Client: A tryptophan in one of the target's loops stands out at this site. The target is an alpha/beta hydrolase from Blautia, possibly a single domain of it.

Target: MIKENNILEKTLEIAEKGYGTYRWSYDMRSYLPVAGAMKMVQKKEYESIACGGFSAGCDMLLRAIAFTSVRCDLMILQGPWIPVLEEHAETVVSAIREKNIALRIFCGSEDDDCLPMAKQLYEAAKWGKCNVKFTVQENNRHQFPEKMYTILH

Starting nanobody: EVQLVESGGGLVQPGGSLRLSCAASGSIRSIARSAWYRQAPGKGRELVAGIDALGSTKYADSVKGRFTISRDNAKNTLYLQMNSLRPEDTAVYYCAFRMPGRDGYEFVTYWGQGTLVTVSS

Predicted starting complex, target first:
């Protein structure tokens, strides 16, 4: 609903509802449904769009903005498992920069599975001069935040 | 489902060498971390060596400089080269592969059955 920044809260709420609970098969490439959902959100003419992802959902968001025309203004990644970086890191970074995406990466200090790739993304995006911030959440494990926007504050 | 099979264990004299292999089969696409653990009689299971998705390795202090972990991603096979073996290295050695589960959110660790390494004269 509406808070200090009515547009941001509404955008985060939609992205959280659309992507925070999205499920995919590990054996399938599933970024196309995510891109479709983002395209539908874009048709509603919001002033700004935020997308949030957790774990393998982060990989789907990055593939969507790297390999399709969809966009967002803010991307929040919690505990990212992002194998797209293995072969497509430059394409991902270029998409983030060219689409003017503000990237916010969060990872628990105890998230040994995801912390290495989270740092890799941060360093690549920083070197590529993206608007990126990286927060290591002390004493946190690999866990979904209660609400995505709470990790911004 | 994923199954892990260790091989290469056996009896060796102090100062000798062994190479352990762990072959993974099943639906394997992306591996976050893989590692060798060991368990001596009457003791808990301890990390010996690990390798993450970026290829960065770590070793227990007791084996650093003597053991080398490596992985062949094309074969989904993990190796442990063990040199300058000591009686204290005697244990059952287990491989472990860690990857996202079916939902893509939670990580699951798969374990092998173990292979015995005995270092004795």

How does the binder sit?

Consultant: Binder S30, A32, A53, P100 and F107 gather around that tryptophan, target W81. Nearby, binder R33 and R98 form salt bridges with target D113. Numbering runs sequentially along each chain, with no antibody scheme. Every structure and outcome here is a computed prediction, not a laboratory measurement.

Client: What does A to V at position 53, in CDR2, do?

Consultant: The predicted effect is positive, and this mutant becomes the incumbent, the best so far, on which further swaps are made. Alanine touches target W81; valine also reaches M117, probably filling a little hydrophobic space between them.

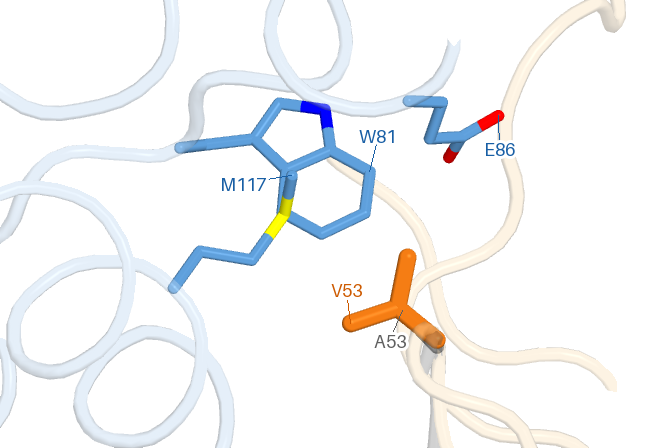
A to V at position 53 near target W81, E86 and M117, with the old side chain gray, the new one orange and target residues blue. Throughout, dashed lines are the polar contacts of just the one model drawn; the text follows the consensus of the predictions, so the two can differ.

Client: And P to L at position 100, in CDR3?

Consultant: Its predicted effect is neutral, so proline stays. Proline lies against target Y26 and W81, leucine against W81 alone. Either nonpolar side chain seems adequate beside the tryptophan.

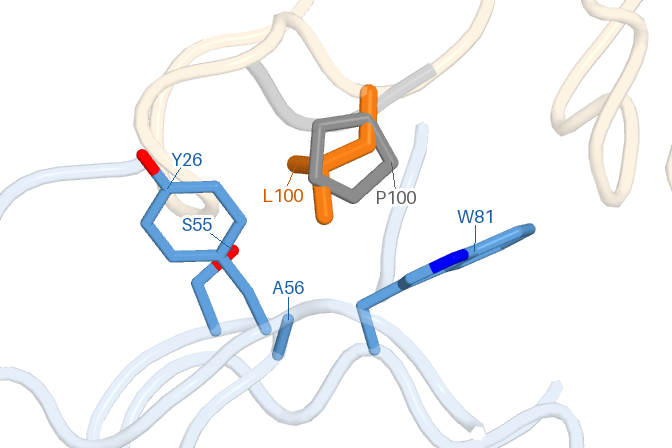
P to L at position 100, with target Y26, S55, A56 and W81.

Client: What about S to N at position 27, in CDR1?

Consultant: Neutral in the prediction, leaving the incumbent in place. Serine only grazes target D27, and asparagine finds no lasting partner, as suits a peripheral position. Binder L54 picks up contact with target Q120, to no evident benefit.

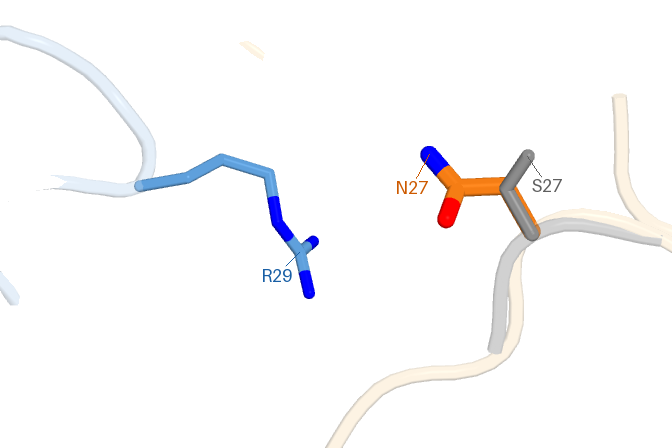
S to N at position 27 near target R29, with the old binder laid onto the new pose.

Client: How does G to R at position 104, in CDR3, fare?

Consultant: The predicted effect is negligible, and glycine remains. Its backbone hydrogen bonds to target S55 and A56 disappear, while arginine leans on target Y26 and binder Y105 settles against S55. The gains may offset the losses.

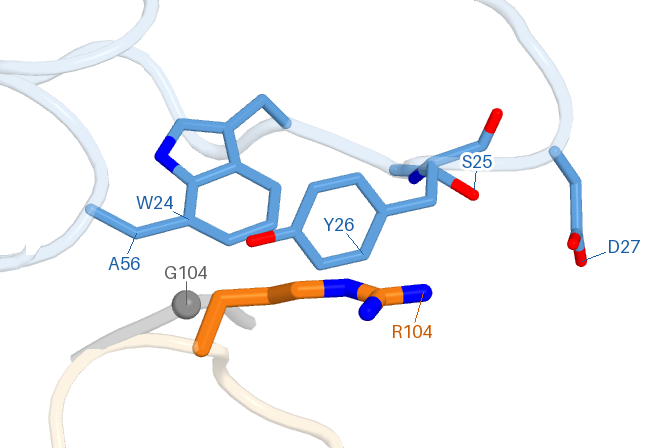
G to R at position 104, with target W24, S25, Y26, D27 and A56.

Client: Suppose we take V to M at position 53?

Consultant: That has a negative predicted effect, so valine is kept. Methionine preserves contact with target W81 and M117 and extends to P83 and E86. Reaching more residues is not necessarily an advantage: a long, flexible chain may fit less neatly than compact valine.

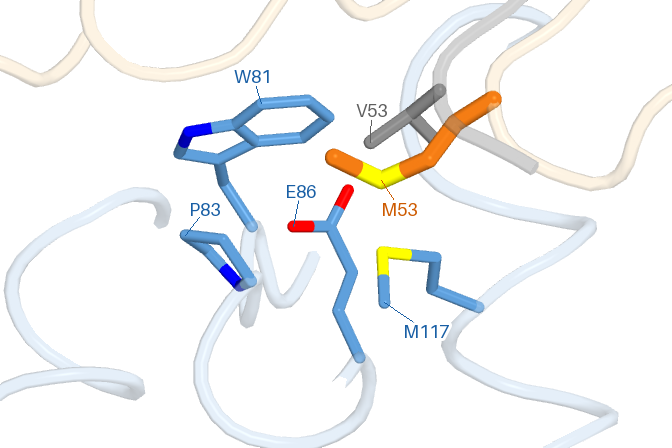
V to M at position 53, with target W81, P83, E86 and M117.

Client: What comes of R to I at position 33, in CDR1?

Consultant: A positive predicted effect, making this the new incumbent. Arginine's salt bridge to target D113 gives way to isoleucine resting against D112. Binder R98 already pairs with D113, so a second positive charge there may be dispensable.

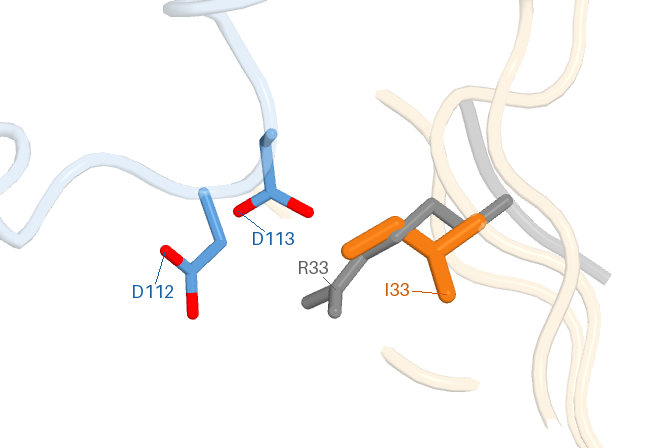
R to I at position 33, with target D112 and D113.

Client: And E to W at position 106, in CDR3?

Consultant: The effect is predicted to be positive, and the swap is carried forward. Glutamate has no consistent target contact, whereas tryptophan lies against target F54, H142 and Q143. Its broad ring plausibly covers a partly aromatic surface that glutamate leaves unused. Binder I33 now meets target D113 too.

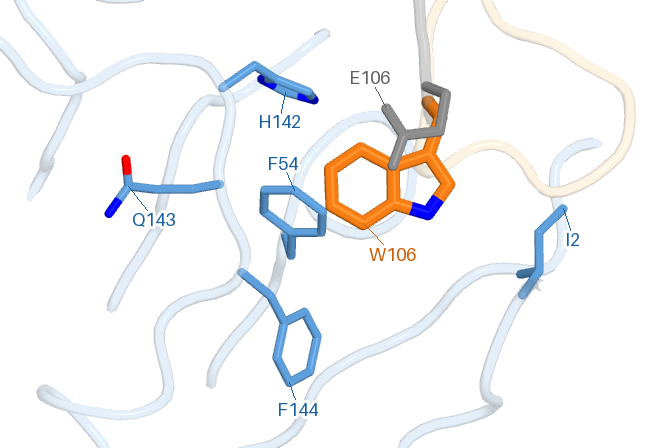
E to W at position 106, with target I2, F54, H142, Q143 and F144.

Client: How about R to K at position 98, in CDR3?

Consultant: Strongly negative in the prediction, so arginine stays. Both side chains touch target D113 and form a salt bridge with it, so the contacts don't explain the drop. Perhaps arginine's flat guanidinium group offers a hydrogen-bonding geometry that lysine cannot match.

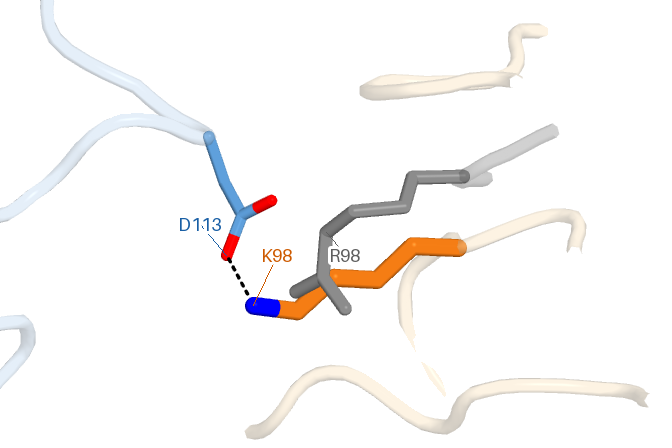
R to K at position 98, with target D113.

Client: What happens with F to L at position 107, in CDR3?

Consultant: The predicted effect is large and negative, and the incumbent stands. Phenylalanine nestles among target W81, D113, C114 and H142; leucine loses C114, and the pose shifts. Binder S30 and A32 leave W81, and S30 loses its hydrogen bond to target E86. Binder I33 and M99 move onto W81, and L54 onto M117, apparently without compensating. The ring seems to seat the whole binder.

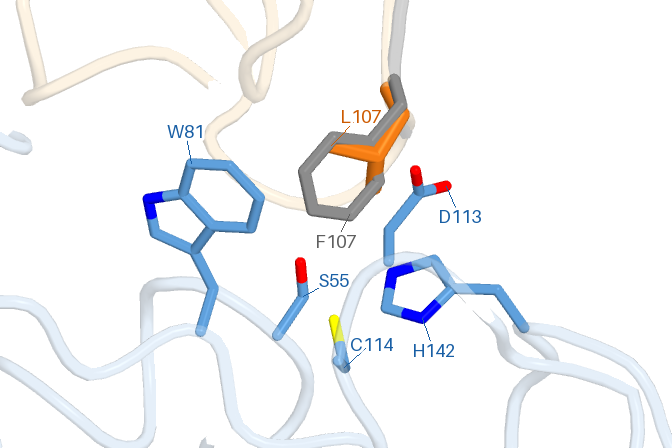
F to L at position 107, with target S55, W81, D113, C114 and H142.

Client: And R to G at position 102, also in CDR3?

Consultant: Here the predicted effect is sharply negative, so the swap is dropped. Arginine has no stable target contact, yet with glycine the binder cannot be placed reliably. Contacts offer no explanation; glycine might loosen the loop, or the lost charge might matter.

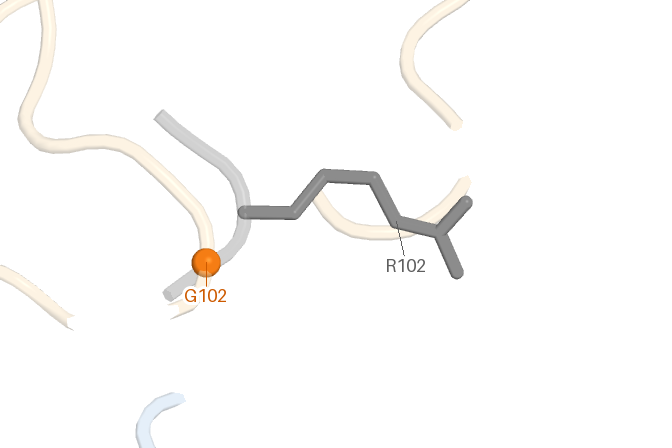
R to G at position 102, with no target residue close enough to be drawn.

Client: What does D to E at position 52, in CDR2, give?

Consultant: A strongly negative predicted effect; aspartate is retained. It sits against target P116, which glutamate only brushes. Binder I33 also loses target D112 and D113, while binder R29 and S30 gain target M28 and P83, respectively. The extra methylene may nudge the neighbouring CDR1 out of position.

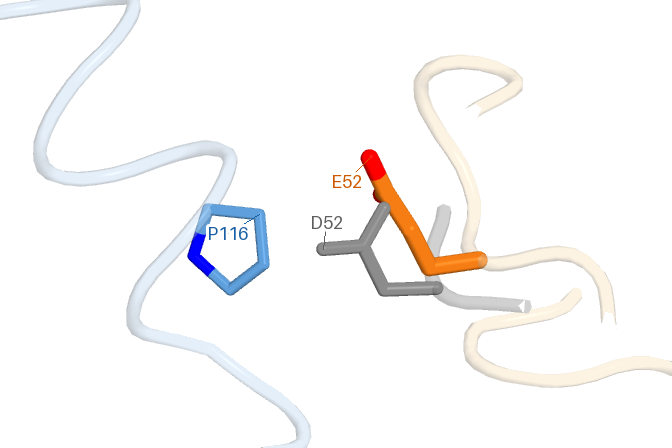
D to E at position 52, with target P116.

Client: What about A to Q at position 32, in CDR1?

Consultant: The prediction is of a large negative effect, and alanine stays. It tucks against target W81 and D113, whereas the glutamine mutant has no dependable pose. There is probably too little room for the longer side chain.

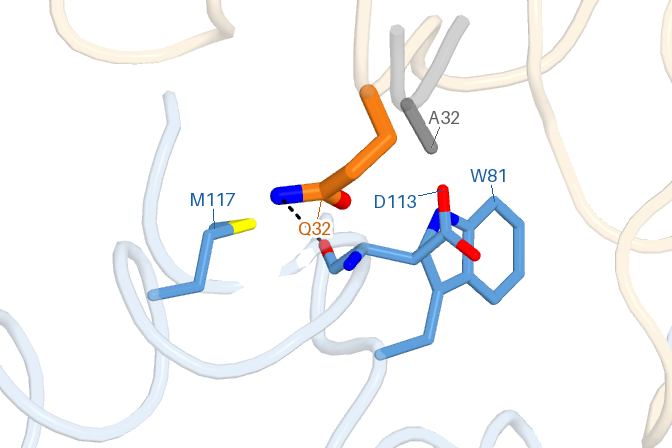
A to Q at position 32, with target W81, D113 and M117.

Client: And R to N at position 98?

Consultant: Its predicted effect is heavily negative, leaving the incumbent unchanged. Arginine's salt bridge with target D113 is unavailable to short, uncharged asparagine, and no convincing pose emerges.

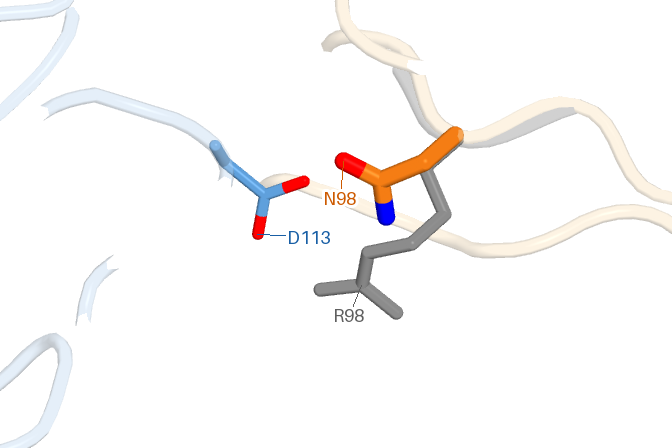
R to N at position 98 near target D113, with the mutant laid onto the earlier design's pose.

Client: Then R to M at position 98?

Consultant: Again the predicted effect is strongly negative, and arginine remains. Methionine has length but no charge to pair with target D113, and the binder's placement becomes uncertain. Taken with lysine and asparagine, this suggests that the site needs arginine's particular combination of charge and shape.

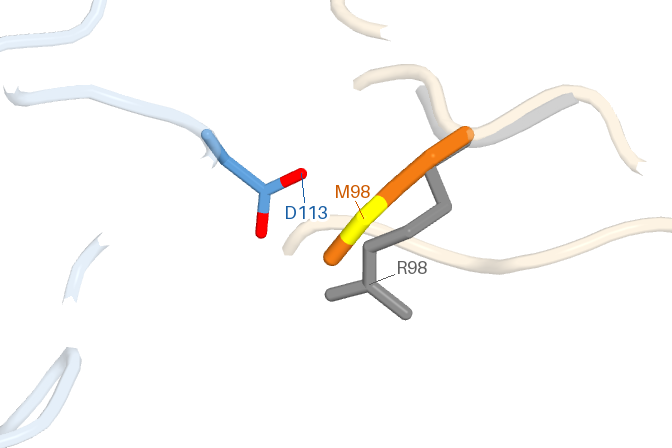
R to M at position 98 near target D113, with the mutant laid onto the earlier design's pose.

Client: How does R to K at position 102 turn out?

Consultant: Essentially neutral as predicted effects go, so the incumbent holds. Neither side chain stays in touch with the target. Since lysine is tolerated and glycine is not, a long or positive side chain may help indirectly.

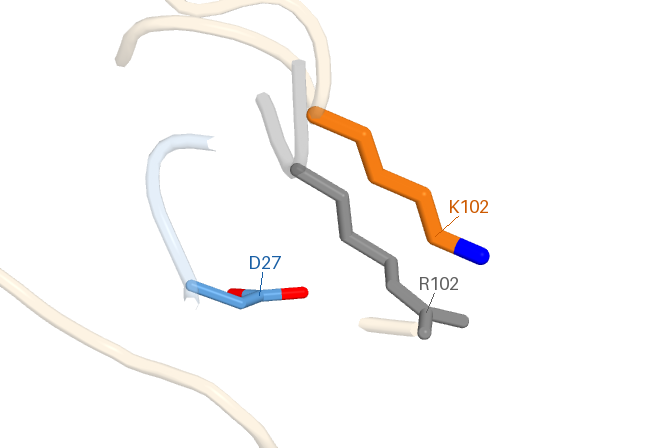
R to K at position 102, with target D27.

Client: And A to R at position 32?

Consultant: The effect is predicted to be severely negative, so alanine is kept. Arginine retains contact with target W81 and D113 and adds hydrogen bonds to the backbone of D112 and D113. But binder I33 loses both aspartates, and binder S30 loses its hydrogen bond to target E86. As with glutamine, bulk here seems to disrupt the fit.

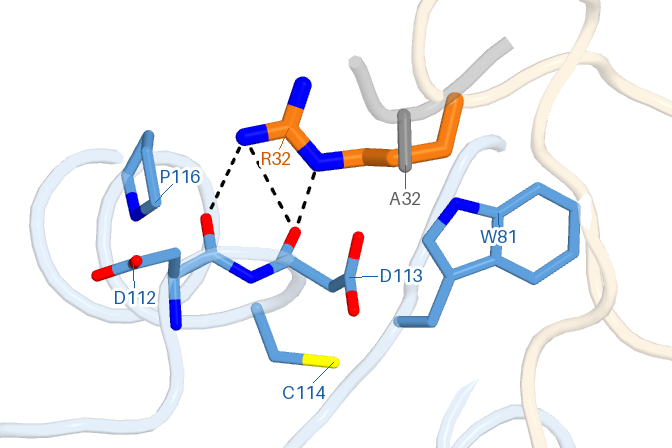
A to R at position 32, with target W81, D112, D113, C114 and P116.

Client: Which design is best overall?

Consultant: The one combining A to V at position 53, R to I at position 33 and E to W at position 106. It is predicted to be far better than the start, with a confidently modelled interface.

Final nanobody: EVQLVESGGGLVQPGGSLRLSCAASGSIRSIAISAWYRQAPGKGRELVAGIDVLGSTKYADSVKGRFTISRDNAKNTLYLQMNSLRPEDTAVYYCAFRMPGRDGYWFVTYWGQGTLVTVSS

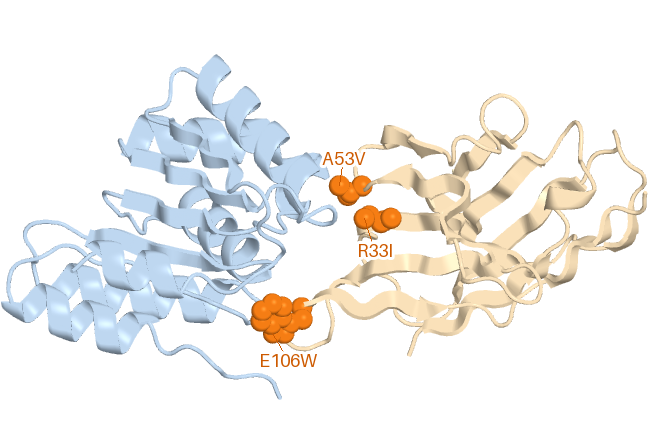
The whole final complex, with the target pale blue, the binder pale orange and side chains that differ from the start as orange spheres.

Client: So what does this target want from a binder?

Consultant: The predictions favor a close fit around target W81 and D113: aromatic F107, small A32, and arginine specifically at binder position 98 for the salt bridge. Around that core, they favor compact V53 against target W81 and M117, branched I33 beside D112 and D113, short D52 against P116, and broad W106 over F54, H142 and Q143. Binder positions 27, 100 and 104 tolerate the swaps tried, and 102 accepts arginine or lysine.

They argue against bulk at binder position 32, longer side chains at 52 and 53, leucine at 107 and glycine at 102. Even conservative swaps can be costly in this core, and added contacts appear to help only when the surrounding fit survives.